A binding site made of exposed loops and short stretches of helix poses a mixed chemical problem. Its nonpolar side chains need covering, while the amides, hydroxyls and positive charges around them need partners to replace the water they lose. The target here is a flavodoxin-like domain-containing protein from Actinomycetes, possibly one domain of it, and the binder is a helical miniprotein of 88 residues. Every structure is modeled, and every statement about binding is a prediction from those models, not a measurement.

Target sequence: MRAVVVVESYFGNASQVAETIATTLRERGASVEVHDAASAPPRLEADLILICAPTHNLSLPSASSRAQAVQRGAPQPAEPGVQEWLDEVTALTGRVVAIGTTAGSRFTGSAAKAIVKRVARKGIRAERGPEFVVNATAGPLRTGEIERARDWALSVVAGSSGQK

Starting binder: SPGEEAAARAEFEVFKQAVYAEVQQKFDDYKKAEKEGDEKQMQIVKDDIEQYLKNLSALQDDHDDFRGDIRDLYLETKGKADAFFASQ

At the start, binder Phe12, Phe15, His63 and Phe66 gather around target Phe107, while binder Phe15, Tyr52 and Leu56 cover target Leu58. Polar binder residues meet target Asn57 and Gln68, and acidic ones face Arg72, Arg106 and Lys113. Each design is compared with the baseline, the best design so far.

## Design 1: F12W+F15Y

F12W+F15Y is expected to make little difference, so the baseline stays. In the binder's first helix, Trp12 rests against target Phe107 as Phe12 does. Tyr15 gives up target Leu58 but hydrogen-bonds to the Phe107 backbone, perhaps an even trade.

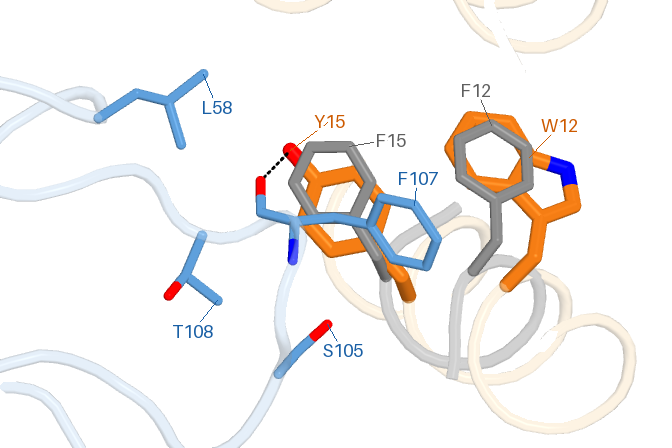
F15Y and F12W, with old side chains in gray and new ones in orange, beside target Leu58, Ser105, Phe107 and Thr108 in blue. In every panel, a dashed line is a polar contact in that particular model; the text counts only contacts that most of the models share.

## Design 2: Q25E+T77S

Q25E+T77S is expected to help, and both changes are carried forward. In the first helix, Gln25 lies against target Arg72, whereas Glu25 only grazes it in this model. Charge attraction could still act across the gap. Position 77, in the third helix, has no lasting target contact either way, but its share cannot be separated.

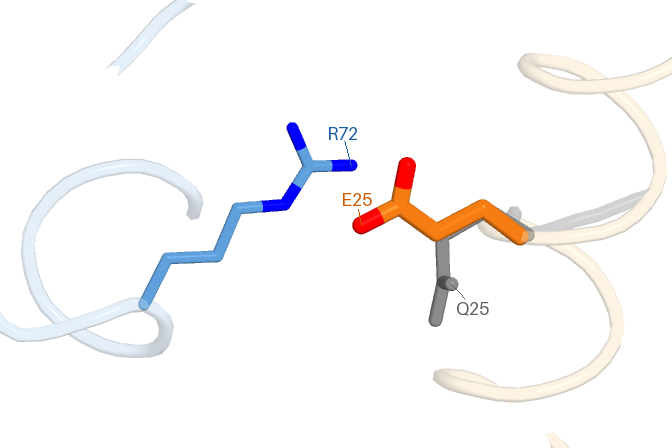
Q25E beside target Arg72.

## Design 3: Q51N+F85L

The pair Q51N+F85L is expected to help and joins the baseline. In the second helix, Gln51 merely brushes target Ser62 and Ser64, but Asn51 hydrogen-bonds to target Asn57. The shorter side chain plausibly places its amide better. Position 85 makes no steady target contact, though an indirect contribution remains possible.

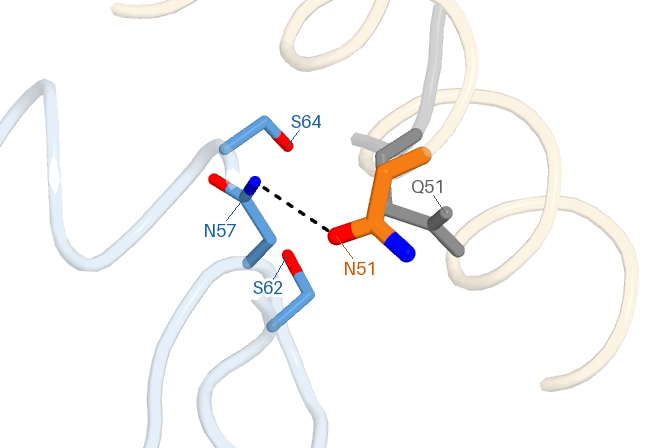
Q51N with target Asn57, Ser62 and Ser64.

## Design 4: K26H+D47S

K26H+D47S is expected to hurt badly. Binder Lys26 hydrogen-bonds to target Asn57 despite the nearby positive charge of Arg72. Histidine, probably too short for that bond, only skims target Gln68, and Ser47 loses a faint contact with target Ser64. Binder Asp29, Gln41 and Ile44 also lose interactions with the target helix.

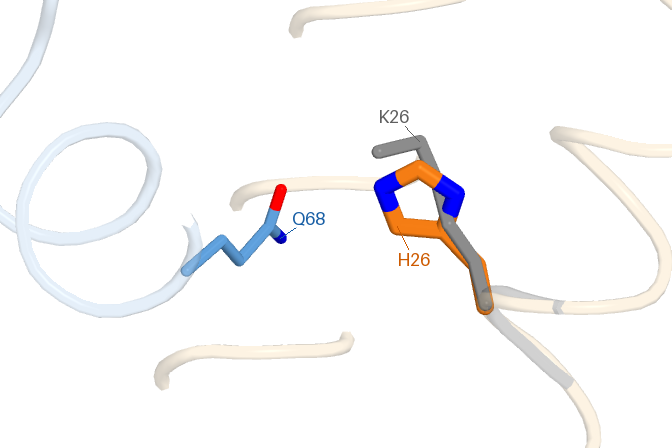
K26H near target Gln68, with the old binder laid onto the new pose.

## Design 5: L56I+D62R

With L56I+D62R, binding is expected to suffer greatly. Ile56, branched closer to the backbone than leucine, nearly loses touch with target Leu58. Arg62 replaces a salt bridge to target Lys113 with a meeting of like charges. Either could account for the loss.

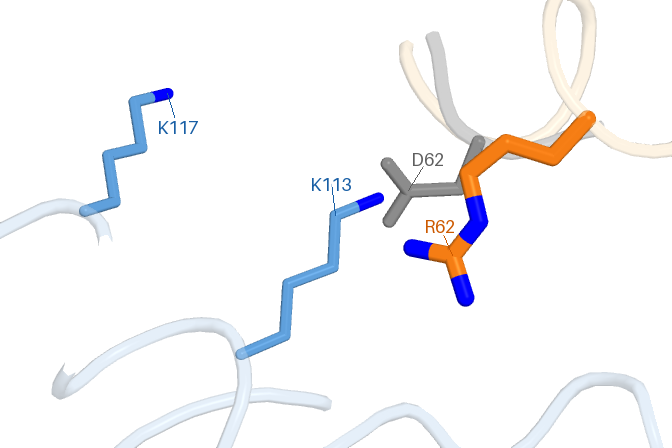
D62R near target Lys113 and Lys117.

## Design 6: D48H+L56W

D48H+L56W is expected to hurt severely. Binder Asp48, in the second helix, hydrogen-bonds to target Asn57 and the Ser65 backbone; histidine keeps only the Asn57 bond. Trp56, for all its size, scarcely meets target Leu58. Binder Lys26 and Asp29 lose their polar links too, suggesting that added bulk disturbs the fit.

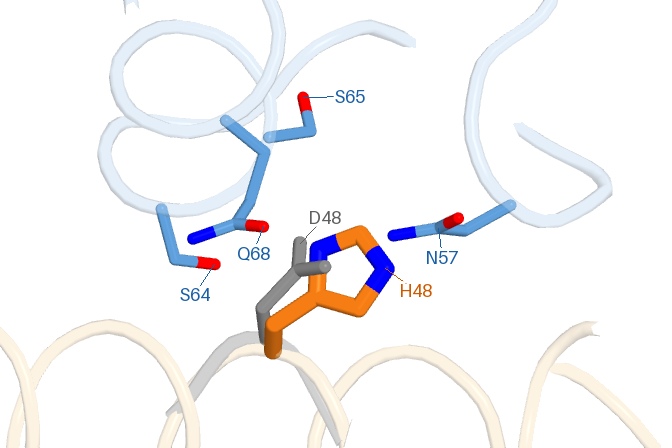
D48H among target Asn57, Ser64, Ser65 and Gln68.

## Design 7: E25A+V45A

No real change is expected from E25A+V45A, which is not kept. In the current baseline, Glu25 forms a salt bridge with target Arg72, and alanine removes it. Position 45 stays marginal to target Gln68. The bridge may be dispensable because binder Glu22 and Asp29 also pair with Arg72.

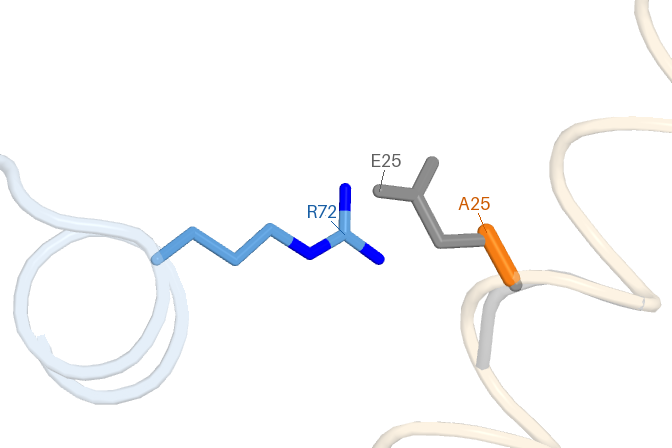
E25A beside target Arg72.

## Design 8: N55S+H63D

N55S+H63D is expected to hurt a great deal. Ser55 keeps the bond to the target Asn57 backbone but shifts from Ser59 to Leu58. In the binder's loop, His63 bonds to the target Arg106 backbone and lies against Arg106 and Phe107. Asp63 trades all this for a salt bridge to Arg106, while binder Glu11 loses its own. Charge pairing seems a poor substitute for close fit here.

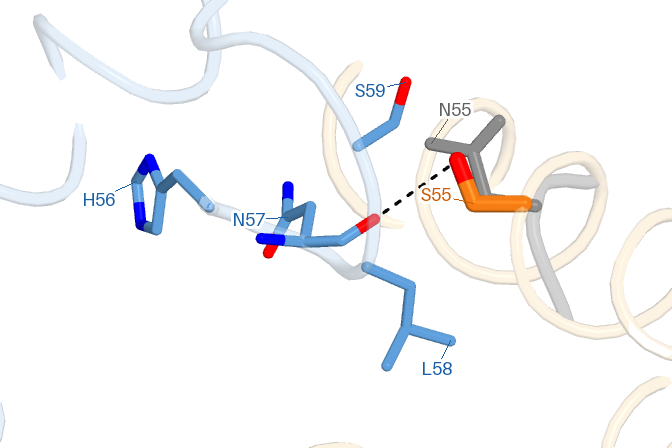
N55S with target His56, Asn57, Leu58 and Ser59.

## Design 9: A8P+D48E

A large loss is expected from A8P+D48E. Glu48 retains the aspartate's hydrogen bonds and adds one to target Ser64, so its own contacts do not explain the result. Position 8 stays peripheral, but proline may distort the first helix. Elsewhere, binder Glu11 loses its bridge to target Arg106, and binder Asn51 its bond to Asn57.

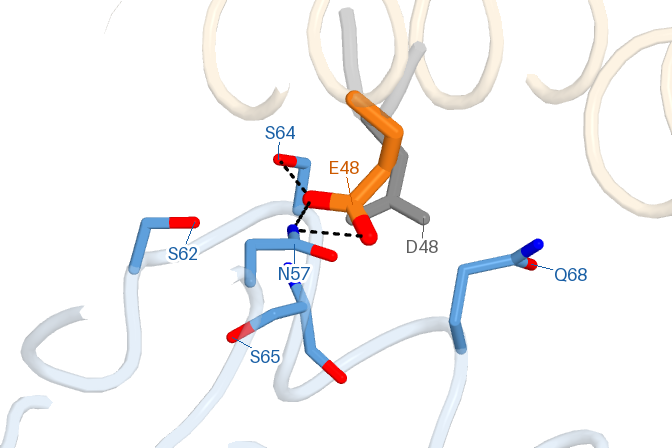
D48E among target Asn57, Ser62, Ser64, Ser65 and Gln68.

## Design 10: E11D+N51L

E11D+N51L is expected to hurt. Asp11 still bonds to target Ser105 and the Arg106 backbone, but apparently lacks the reach for glutamate's salt bridge. Leu51 has no polar group to maintain the bond to target Asn57.

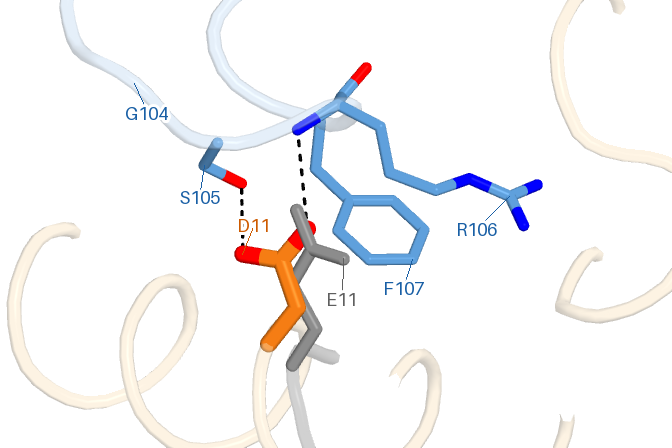
E11D with target Gly104, Ser105, Arg106 and Phe107.

## Design 11: F15W+D48L

Together, F15W+D48L are expected to hurt. Trp15 gains a bond to the target Phe107 backbone but leaves Leu58 and Thr108. Leu48 sits against target Ser64, Ser65 and Gln68 without hydrogen bonding, probably a poor match for so polar a patch.

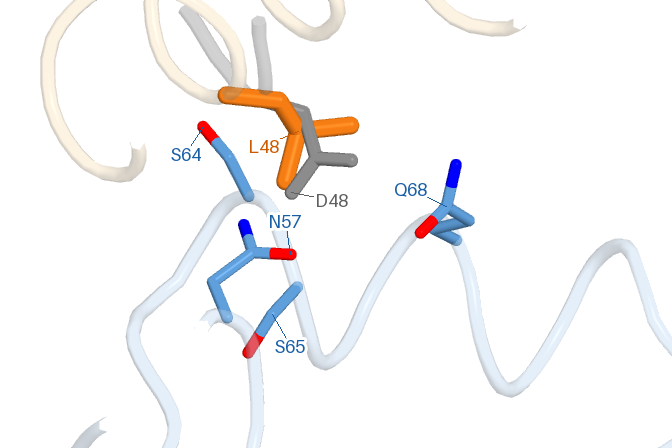
D48L among target Asn57, Ser64, Ser65 and Gln68.

## Design 12: F15L+H63T

Binding is expected to weaken with F15L+H63T. Leu15 holds target Phe107 but no longer reaches Leu58 or Thr108, and Thr63 keeps none of the histidine's contacts. Both changes thin the cover over the target's Phe107 loop, a likely cause.

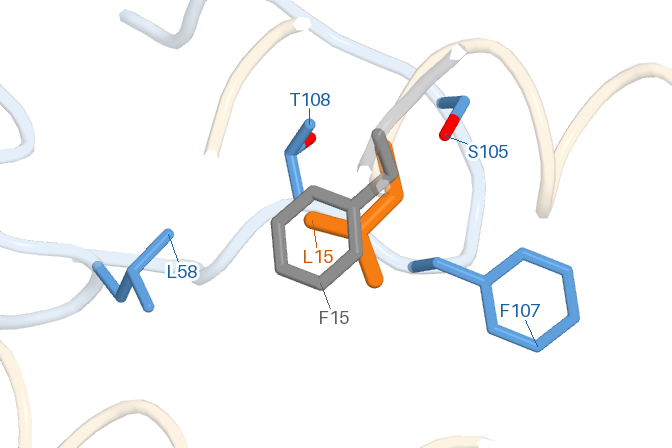
F15L with target Leu58, Ser105, Phe107 and Thr108.

## Design 13: F15Y+D48Y

F15Y+D48Y is expected to hurt sharply. Tyr15 loses target Thr108, and Tyr48 bonds to target Asn57 but not to the Ser65 backbone. As in the His48 design, binder Lys26 and Asp29 lose their polar links, hinting that a ring at position 48 crowds this region.

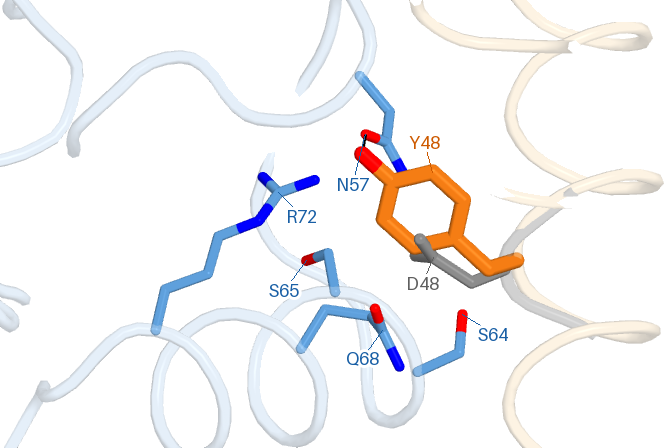
D48Y among target Asn57, Ser64, Ser65, Gln68 and Arg72.

## Design 14: F15E+D47S

F15E+D47S is expected to be roughly neutral and is not adopted. Glu15 leaves target Leu58 and Thr108, yet stays against Phe107 and bonds to Ser105, which may compensate. Position 47 still only brushes target Ser64. An aromatic ring at position 15 therefore appears optional, and suspicion in design 4 falls mainly on K26H.

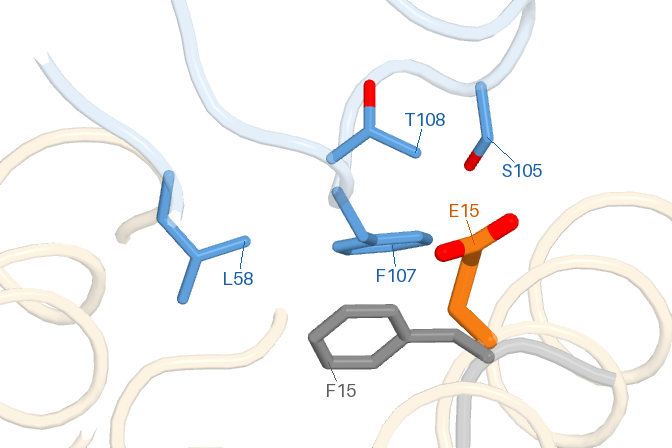
F15E with target Leu58, Ser105, Phe107 and Thr108.

## Design 15: F15Y+D48I

The combination F15Y+D48I is expected to hurt. Tyr15 exchanges target Leu58 and Thr108 for a bond to the Phe107 backbone. Ile48, like leucine, occupies the polar patch without bonding to it. Since F15Y is tolerated in design 1, the missing aspartate is the likelier cause.

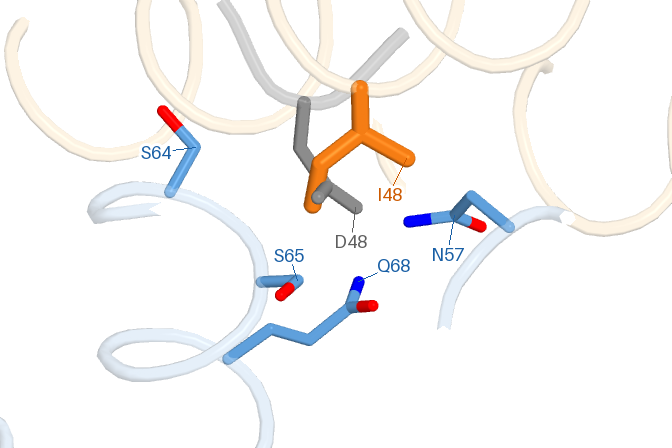
D48I among target Asn57, Ser64, Ser65 and Gln68.

## Design 16: N55T+F66M

N55T+F66M is expected to hurt greatly. In the baseline, Asn55 bonds to the target Asn57 backbone and touches Ser59, while loop residue Phe66 leans on target Phe107. The altered binder cannot be placed reliably, so there are no new contacts to explain the loss.

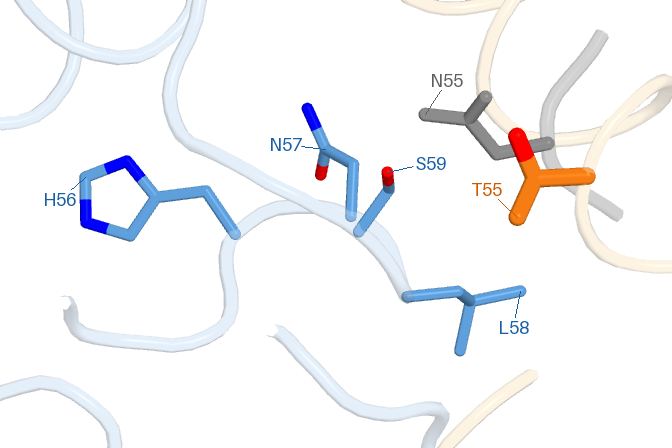
N55T with target His56, Asn57, Leu58 and Ser59.

## Design 17: L56R+D62N

Severe harm is expected from L56R+D62N. The changes put a charge where Leu56 meets nonpolar target Leu58 and remove the charge that pairs with target Lys113. Both look unfavorable, but the modeled complex is too uncertain to confirm either explanation.

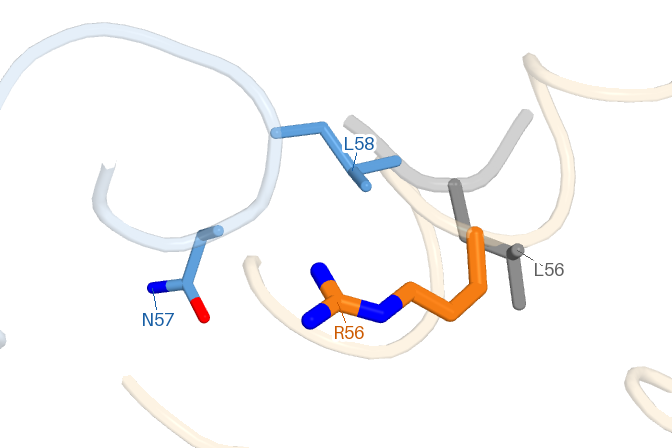
L56R near target Asn57 and Leu58.

## Design 18: F15L+D62S

F15L+D62S is expected to hurt badly. Leu15 again touches only target Phe107, and Ser62 offers target Lys113 a hydrogen bond in place of a salt bridge. Binder Glu11 also loses its bridge to target Arg106. Reduced packing and weaker charge pairing may compound each other.

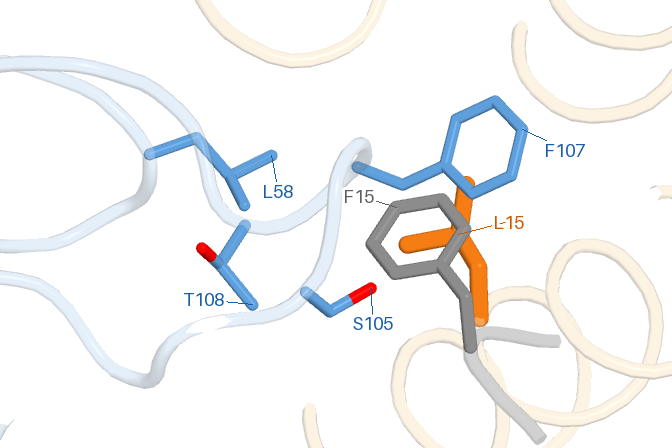
F15L beside target Leu58, Ser105, Phe107 and Thr108.

## What the target wants

The best design is design 3, which carries Q25E+Q51N+T77S+F85L. It is predicted to bind far better than the start, and its interface is modeled with confidence.

Final binder: SPGEEAAARAEFEVFKQAVYAEVQEKFDDYKKAEKEGDEKQMQIVKDDIENYLKNLSALQDDHDDFRGDIRDLYLESKGKADAFLASQ

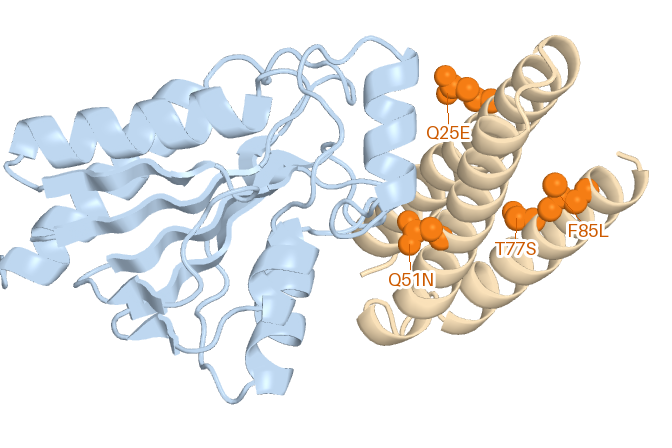
The final complex, with the target in pale blue, the binder in pale orange and side chains that differ from the start as orange spheres.

Because the changes come in pairs, preferences at single positions are inferences. The predictions favor close cover of target Phe107 by binder Phe12, Phe15, His63 and Phe66, and of target Leu58 by binder Tyr52 and Leu56. There is some latitude: tryptophan at 12 and tyrosine or glutamate at 15 all appear in neutral designs.

Around target Asn57 and the neighboring helix, they favor polar side chains of particular lengths: binder Lys26, Asp29, Asp48, Asn51 and Asn55. Every design that replaces Asp48 fares worse, even with glutamate. They also favor acids opposite the target's positive charges, with Glu11 facing Arg106, Asp62 facing Lys113, and Glu22 and Asp29 facing Arg72, where Glu25 seems optional.

The predictions argue against rings or nonpolar side chains at binder position 48, leucine at 15, replacing Leu56 or His63, removing the negative charge at 62, and proline in the first helix.